# Minibinder trials on the winged-helix site of a Kocuria ArsR/SmtB-family protein

A lone tryptophan stands out in this site: it is the only aromatic side chain there, and the only site residue that sits in a strand. Around it are short helices and a loop, lined with alanines and leucines and dotted with acidic residues. The target is an ArsR/SmtB family transcription factor from Kocuria, and the sequence below may be one domain of it. Many members of this family are repressors that let go of DNA when they bind metal ions.

Target sequence: MSTATLTHTSALSRLGHALSDDARTRILLALREAPARPSELAGALGVSKQVMSNQLACLRGCGLVTATAEGRNVWYVLAEPRLGQALGDLLELTLTLDPDCCSAEGCTCT

The binder is a helical minibinder of 93 residues.

Starting design: PSPKERLLNRLRDRRIERAQESAEKALEAGEIDREAFDRIMDLLENVGADIDIAREALAIARRQAKKLGLSRNMKKIIVALTFLVETVEMMNQ

The predicted pose of the binder on its target:
Amino acid sequence: MSTATLTHTSALSRLGHALSDDARTRILLALREAPARPSELAGALGVSKQVMSNQLACLRGCGLVTATAEGRNVWYVLAEPRLGQALGDLLELTLTLDPDCCSAEGCTCT
Amino acid sequence: PSPKERLLNRLRDRRIERAQESAEKALEAGEIDREAFDRIMDLLENVGADIDIAREALAIARRQAKKLGLSRNMKKIIVALTFLVETVEMMNQ
Repeated sequence: MSTATLTHTSALSRLGHALSDDARTRILLALREAPARPSELAGALGVSKQVMSNQLACLRGCGLVTATAEGRNVWYVLAEPRLGQALGDLLELTLTLDPDCCSAEGCTCT
Repeated sequence: PSPKERLLNRLRDRRIERAQESAEKALEAGEIDREAFDRIMDLLENVGADIDIAREALAIARRQAKKLGLSRNMKKIIVALTFLVETVEMMNQ
């Protein structure tokens, strides 16, 4: 497995990029609460099976989720319980975020 | 029930649990009024798929945080209730 050496800033930036997509974020937040199958996630989040498959592959490739086969079912969970705690902490911080962040005049953080 | 319904029910129940746990801690710490706590707990027992019940619980928590301060436990309540509202909205689509 390539766990290529990343600087701490590059690794954190990569995590931020994974979280920048609404669908990927919603997947992670759902899995924070309970394991789920791709079909359940696609249905609940209102995306096609293909979009869900692509997003789960991305999250798995980034090491944020893991898949466990159980017969014909594939169950996804967060790769690490501390990720769930970190997402919770980030959510608490969002209560103080400016809702116009990144859409404010002059912002270039897109 | 469909796969969508099964997941949404699990998400709703977990978000109710998180809100209840944090509300209990907030009450123990004096961070929420007894009346607001009792009302939120009653609403949470009766959410089902009723968006108005979920929204009222969130409104109470927000008013309490504005009145008494946005403690860590109150932040957890508001986060959990915000997601509860979103989940119930999805259940009604």

All the structures here, and every rise, fall or tie, came from computation; nothing was measured, and whether any of these designs really binds is unknown.

On the target, the site ran from Leu29 to Glu33 in one helix, through the loop Ala34 to Arg37, and into a second helix from Ser39 to Leu45. Trp75 lay in a strand, and Asp89 to Thr96 in a further helix. The binder met this surface with two of its helices. Its helix 1 lay along the first two target helices and the loop between them: Pro3, Lys4, Leu7, Leu8 and Leu11 made packing contacts, while Arg10 and Arg14 paired with the target's Glu40 and Glu33. Its helix 4 faced the last target helix, where Arg72 and Lys76 paired with acidic residues and Ile78, Val79 and Phe83 packed against leucines. Each trial below changed the best design so far, called the parent.

Trial 1. The swaps were R6D and K75I, made together in the starting design. Predicted affinity fell, and the parent stayed as it was. In the parent, the binder's Arg6 sat near the target's Arg37, two positive charges close together, while Lys75 on helix 4 lay against the target's Glu92 and Leu95. The double variant was not placed reliably, so its new contacts cannot be read. Isoleucine gives up a positive charge beside Glu92, which may have hurt, but an acid at position 6 might have been expected to suit Arg37. The two swaps were not separated.

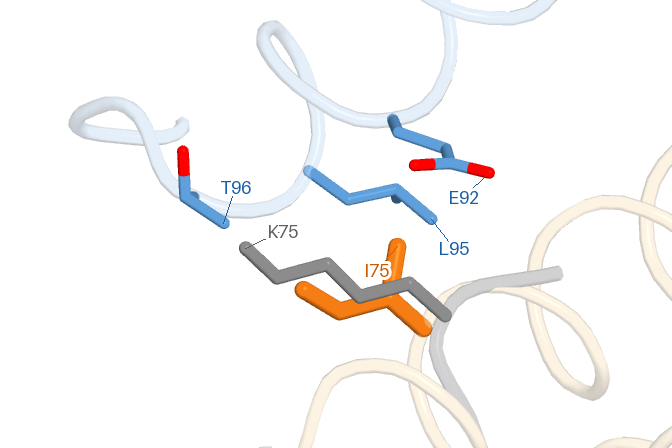
K75I, with the old side chain in gray, the new one in orange and the target's Glu92, Leu95 and Thr96 in blue. Throughout, dashed lines are the polar contacts of just the one model drawn; the text counts only contacts that most of the models share.

Trial 2. Two helix 4 swaps, V79G and F83L, were tried together. The modelled interface deteriorated, and the parent was kept. Val79 had packed against the target's Leu91 and Leu95, and Phe83 against Leu29 and Leu91. Both swaps remove bulk from a greasy patch, and glycine removes the side chain altogether, so lost packing is a reasonable inference. No dependable placement came out for the pair, and the trial does not show which swap did the harm.

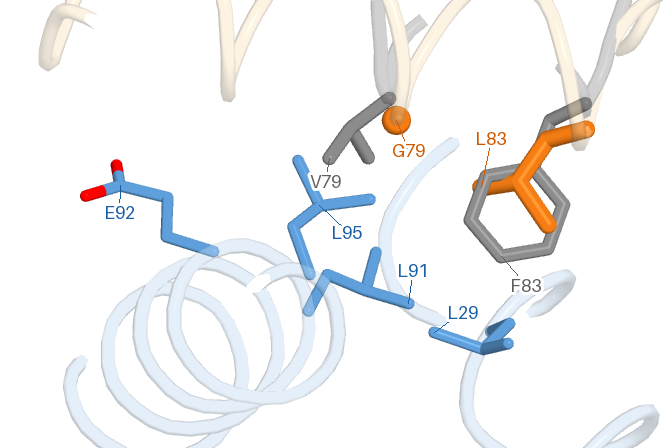
V79G and F83L, drawn with the target's Leu29, Leu91, Glu92 and Leu95.

Trial 3. The single swap R10M, in the middle of helix 1, came next. The variant was predicted to bind more weakly, so Arg10 stayed. That arginine had formed a salt bridge with the target's Glu40 and a side-chain hydrogen bond to the backbone of Pro35. Methionine carries no charge and could not replace the salt bridge, which probably accounts for at least part of the loss. The model gave no trustworthy position for Met10.

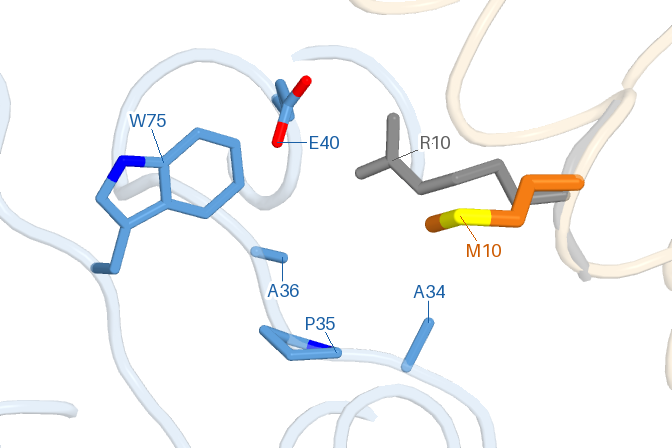
R10M laid onto the earlier design's pose, with the target's Ala34, Pro35, Ala36, Glu40 and Trp75.

Trial 4. R10M was tried again, this time with L11I beside it. The result was a predicted gain, and the pair became the new parent. Met10 now packed on the target's Ala34, while Ile11 kept the contacts Leu11 had made with Ala30 and Glu33. The binder's Arg6 took up a salt bridge with Glu40, a hydrogen bond to the backbone of Pro35 and packing against Trp75. With Arg10 gone, Glu40 may have been freed for Arg6. A few packing contacts were lost, from Leu7, Arg18 and Lys75. Since R10M alone had done worse, L11I made the difference in the presence of Met10; it was not tested by itself.

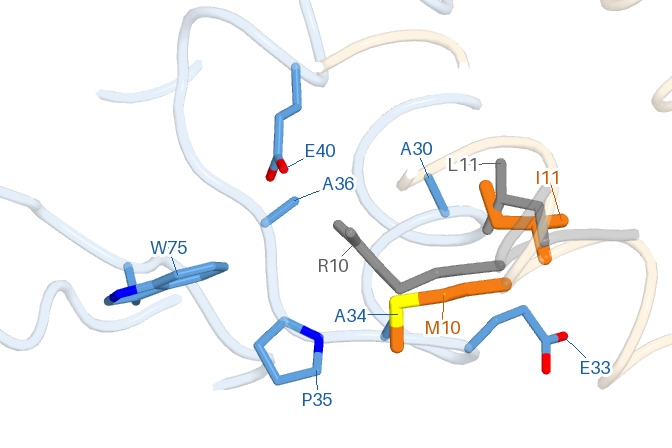
R10M and L11I, with the target's Ala30, Glu33, Ala34, Pro35, Ala36, Glu40 and Trp75.

Trial 5. K75R exchanged one positively charged side chain for another on helix 4. Predicted affinity held level, and the parent was not replaced. Lys75 had packed on the target's Leu95, and Arg75 did the same. Both residues are long and carry the same charge, which fits the lack of any clear change.

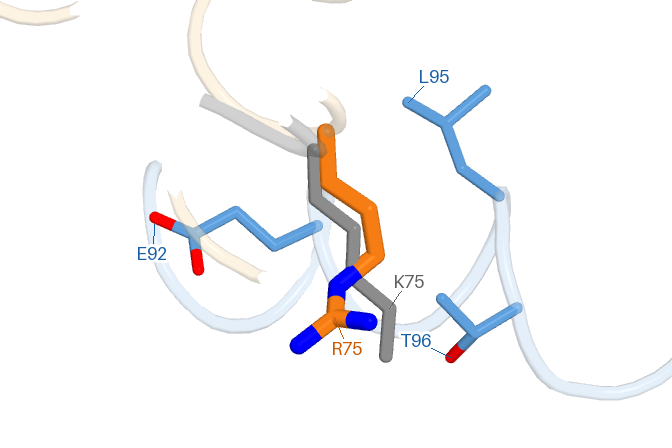
K75R, with the target's Glu92, Leu95 and Thr96.

Trial 6. I11K put a charged side chain at a position that had just changed. Predicted affinity fell sharply, and Ile11 was retained. The isoleucine had packed between the target's Ala30 and Glu33. A lysine could in principle have paired with Glu33, yet the variant had no reliable placement. The likely cost is setting a charge against the nonpolar surface around Ala30.

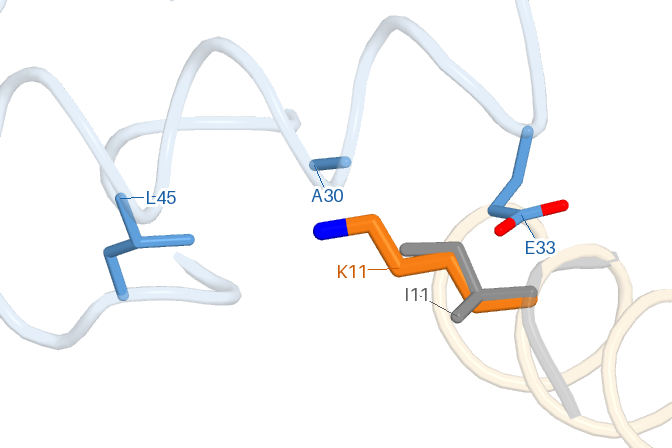
I11K laid onto the earlier design's pose, with the target's Ala30, Glu33 and Leu45.

Trial 7. R18K was a conservative swap toward the far end of helix 1. The modelled interface improved, and Lys18 was carried forward. Arg18 had formed a salt bridge with the target's Glu33 while sitting close to the like-charged Arg32; Lys18 showed no lasting contact with the target. Other changes appeared on helix 4: Lys76 moved from packing on Glu92 to a salt bridge with it, Val79 reached Glu92, and Phe83 exchanged Leu91 for Glu33. The new salt bridge may have helped, but nothing at position 18 itself explains the gain.

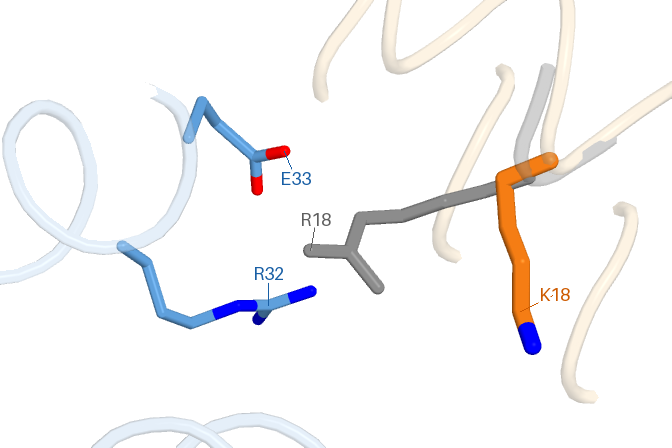
R18K, with the target's Arg32 and Glu33.

Trial 8. K76D reversed the charge at a helix 4 position. The variant was expected to be a far weaker binder, and Lys76 stayed. In the parent this lysine held a salt bridge with the target's Glu92. An aspartate there would set negative against negative, so repulsion is the simplest inference. The model did not settle on a position for Asp76.

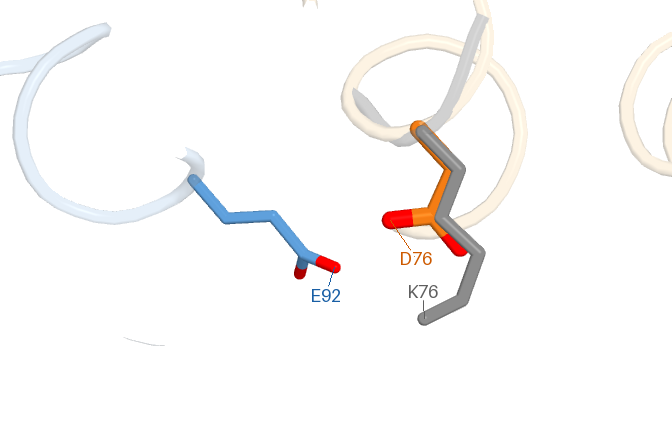
K76D laid onto the earlier design's pose, with the target's Glu92.

Trial 9. P3H changed a residue near the start of helix 1. It brought a large predicted loss, and the proline was kept. Pro3 had packed against the target's Glu40. Histidine is larger and more polar, but no firm new contact could be read, and one lost packing contact hardly explains so big a drop.

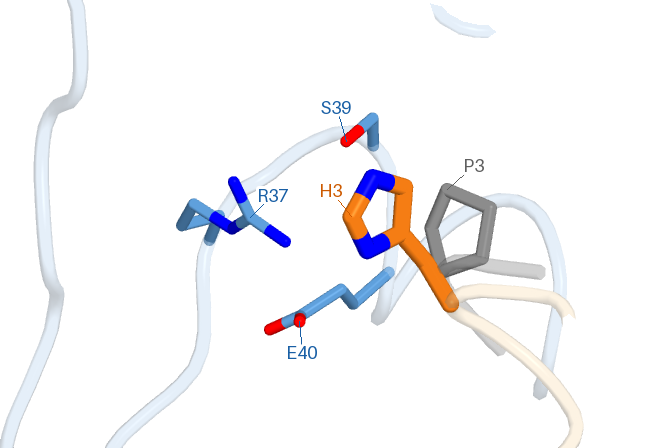
P3H, with the target's Arg37, Ser39 and Glu40.

Trial 10. L8I kept a greasy side chain of the same size on helix 1 and altered only its branching. The variant was predicted to bind more weakly, and the parent went on unchanged. Leu8 had packed on the target's Ala44, and so did Ile8, so the contacts do not show what went wrong. The difference in shape is the only obvious candidate.

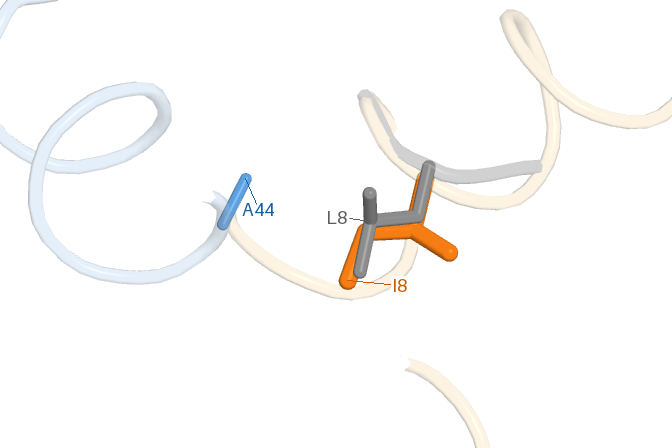
L8I, with the target's Ala44.

Trial 11. L7A cut back the neighboring leucine. The modelled interface deteriorated badly, and Leu7 was restored. It had packed on the target's Ala36, Glu40 and Leu41, spanning the loop and the second helix. Alanine is too small to fill the same space, which probably left a gap. The variant's placement was too uncertain to show what took over.

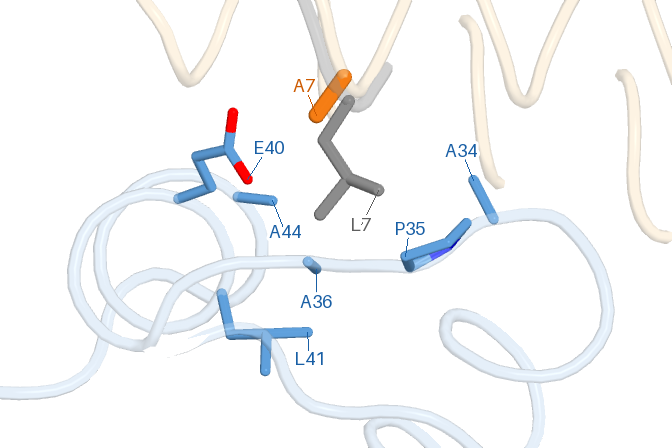
L7A laid onto the earlier design's pose, with the target's Ala34, Pro35, Ala36, Glu40, Leu41 and Ala44.

Trial 12. K4H and R6F were made together near the start of helix 1. Predicted affinity dropped steeply, and neither swap was kept. Lys4 had packed on the target's Gly43 and Ala44. Arg6 had more to lose: a salt bridge with Glu40, a hydrogen bond to the backbone of Pro35 and packing on Trp75, though Arg37 sat close by with the same charge. Phenylalanine might still have stacked on the tryptophan, but it cannot form the salt bridge. With no dependable pose and two swaps at once, the blame cannot be divided.

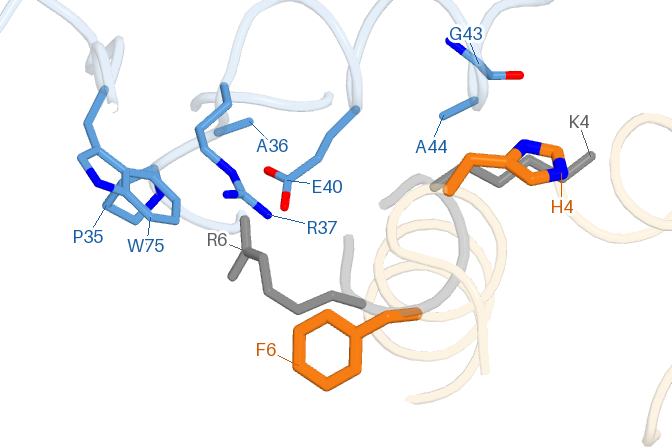
K4H and R6F, with the target's Pro35, Ala36, Arg37, Glu40, Gly43, Ala44 and Trp75.

Trial 13. L8M returned to position 8 with a longer, unbranched side chain. A large predicted loss followed, and Leu8 remained. The leucine's contact was with the target's Ala44, and Met8 had no well-defined replacement for it. Methionine is also nonpolar, so greasiness alone does not seem to be enough here; shape may matter.

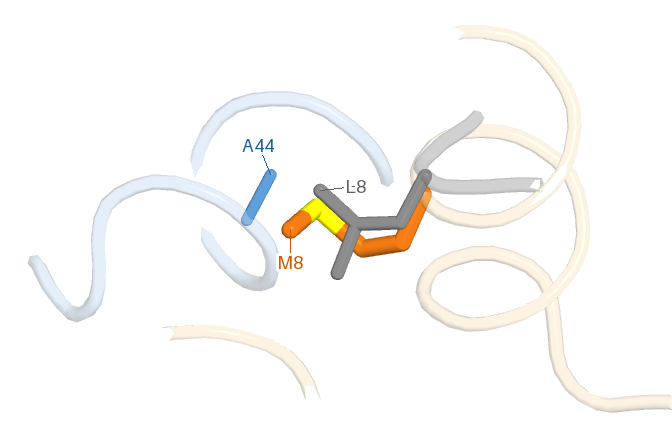
L8M, with the target's Ala44.

Trial 14. L8W placed a large aromatic ring at the same position. This variant, too, was expected to be a much weaker binder, and the parent stood. Tryptophan is far bulkier than leucine and may have crowded the surface at the target's Ala44. Its position in the model was unreliable, so a clash remains a guess.

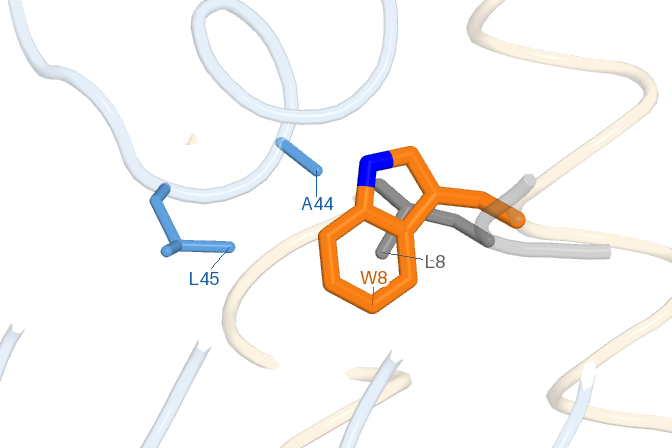
L8W laid onto the earlier design's pose, with the target's Ala44 and Leu45.

Trial 15. M90L altered a residue late in helix 4. Predicted affinity fell heavily, and Met90 was kept. The methionine had only brushed the target's Arg26 and Ala44, and Leu90 touched Ala44 and Leu45 just as lightly. Meanwhile Phe83 moved its packing from Glu33 to Leu91. These small shifts do not explain the size of the loss.

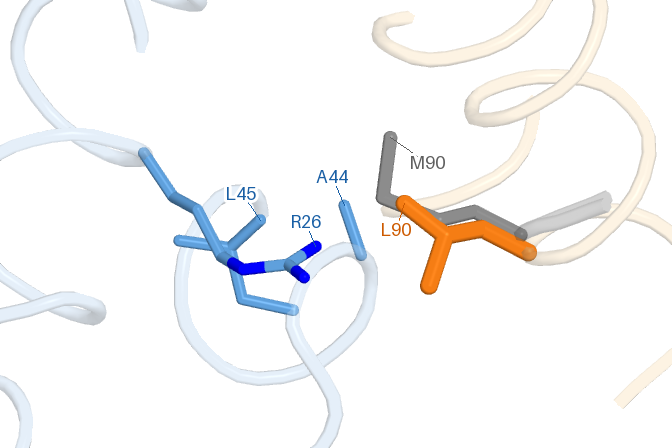
M90L, with the target's Arg26, Ala44 and Leu45.

Trial 16. F83L was tried again, now without V79G. The design was predicted to bind more tightly, and Leu83 joined the parent. Phe83 had packed on the target's Leu29 and Glu33; the smaller leucine made only light contact with Leu29, Arg32 and Leu91. Arg6 also lost its salt bridge with Glu40, its hydrogen bond to the Pro35 backbone and its packing on Trp75. On contacts alone this looks like a step back, so the gain is unexplained.

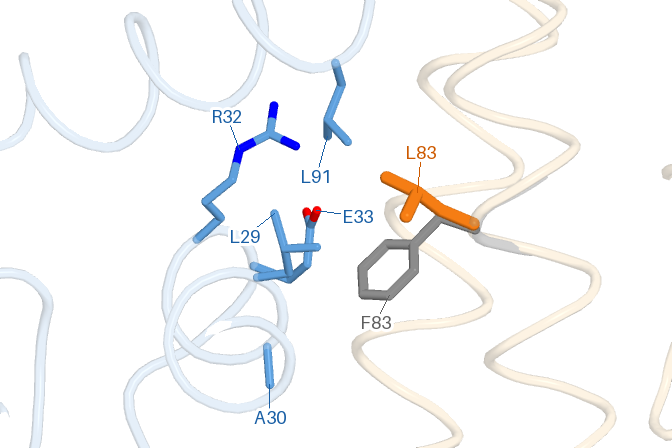
F83L, with the target's Leu29, Ala30, Arg32, Glu33 and Leu91.

Trial 17. R15L replaced a charged residue on helix 1 with a greasy one. The modelled interface improved again, and the swap was kept. Arg15 had formed a salt bridge with the target's Glu33 and a hydrogen bond to the backbone of Leu29; Leu15 kept only the packing on Glu33. Arg6, however, recovered its salt bridge with Glu40, its hydrogen bond to the Pro35 backbone and its contact with Trp75. That recovery may have outweighed the local loss.

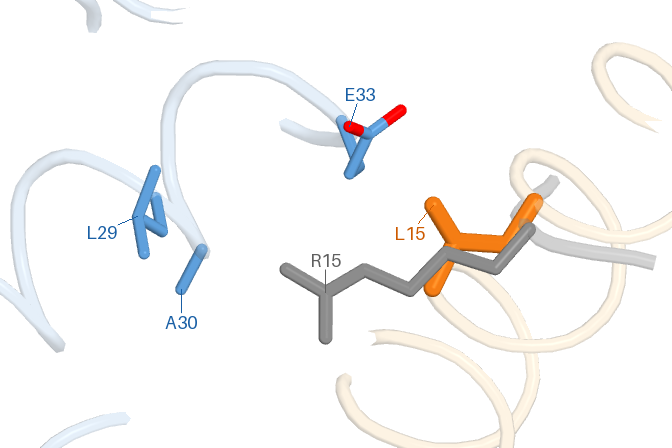
R15L, with the target's Leu29, Ala30 and Glu33.

The design left by trial 17 was the best overall. It carried R10M, L11I, R15L, R18K and F83L, its interface was modelled with confidence, and its predicted affinity was far above that of the starting design.

Final design: PSPKERLLNMIRDRLIEKAQESAEKALEAGEIDREAFDRIMDLLENVGADIDIAREALAIARRQAKKLGLSRNMKKIIVALTLLVETVEMMNQ

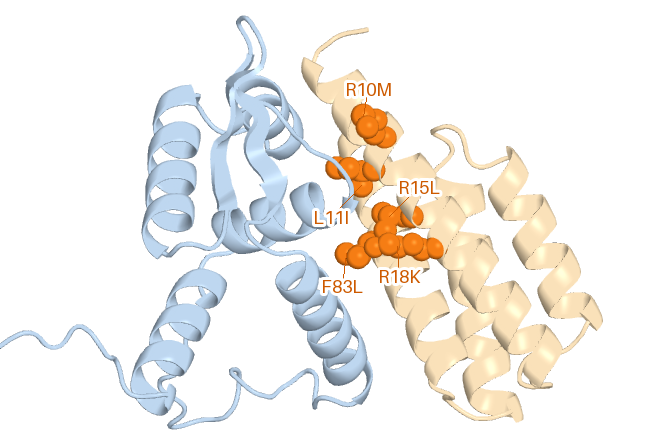
The whole final complex, with the target in pale blue, the binder in pale orange and the side chains that differ from the start as orange spheres.

## What this target wants from a binder

The predictions favor a mostly greasy helix 1 against the target's first two helices and the loop between them. Leucine at position 7 appears to need its bulk. Position 8 was the most particular: isoleucine, methionine and tryptophan all did worse than leucine, even though its one clear contact was with Ala44. Isoleucine suited position 11, at least beside Met10, and lysine there was strongly disfavored. Leucine was preferred to arginine at position 15, and proline to histidine at position 3.

Charge seems to pay where it meets the target's acids. A positive residue at 76 was favored opposite Glu92, and aspartate there should be avoided. At 75, lysine and arginine did equally well; isoleucine failed only in company with R6D. Arg6 can reach Glu40, the Pro35 backbone and Trp75, and both designs that replaced it did worse, but each carried a second swap. One improvement also came while those Arg6 contacts were missing, so they are helpful at most, not proven essential.

More contacts did not always mean a better prediction. Arginine gave way to lysine at 18 and to leucine at 15, each time with local contacts lost. Met10 was favored only together with Ile11. On helix 4, leucine was preferred at 83 once Val79 was left in place, which casts suspicion on glycine at 79 without proving it, since the rest of the design had also changed. Met90 is best left alone, though its light contacts do not say why.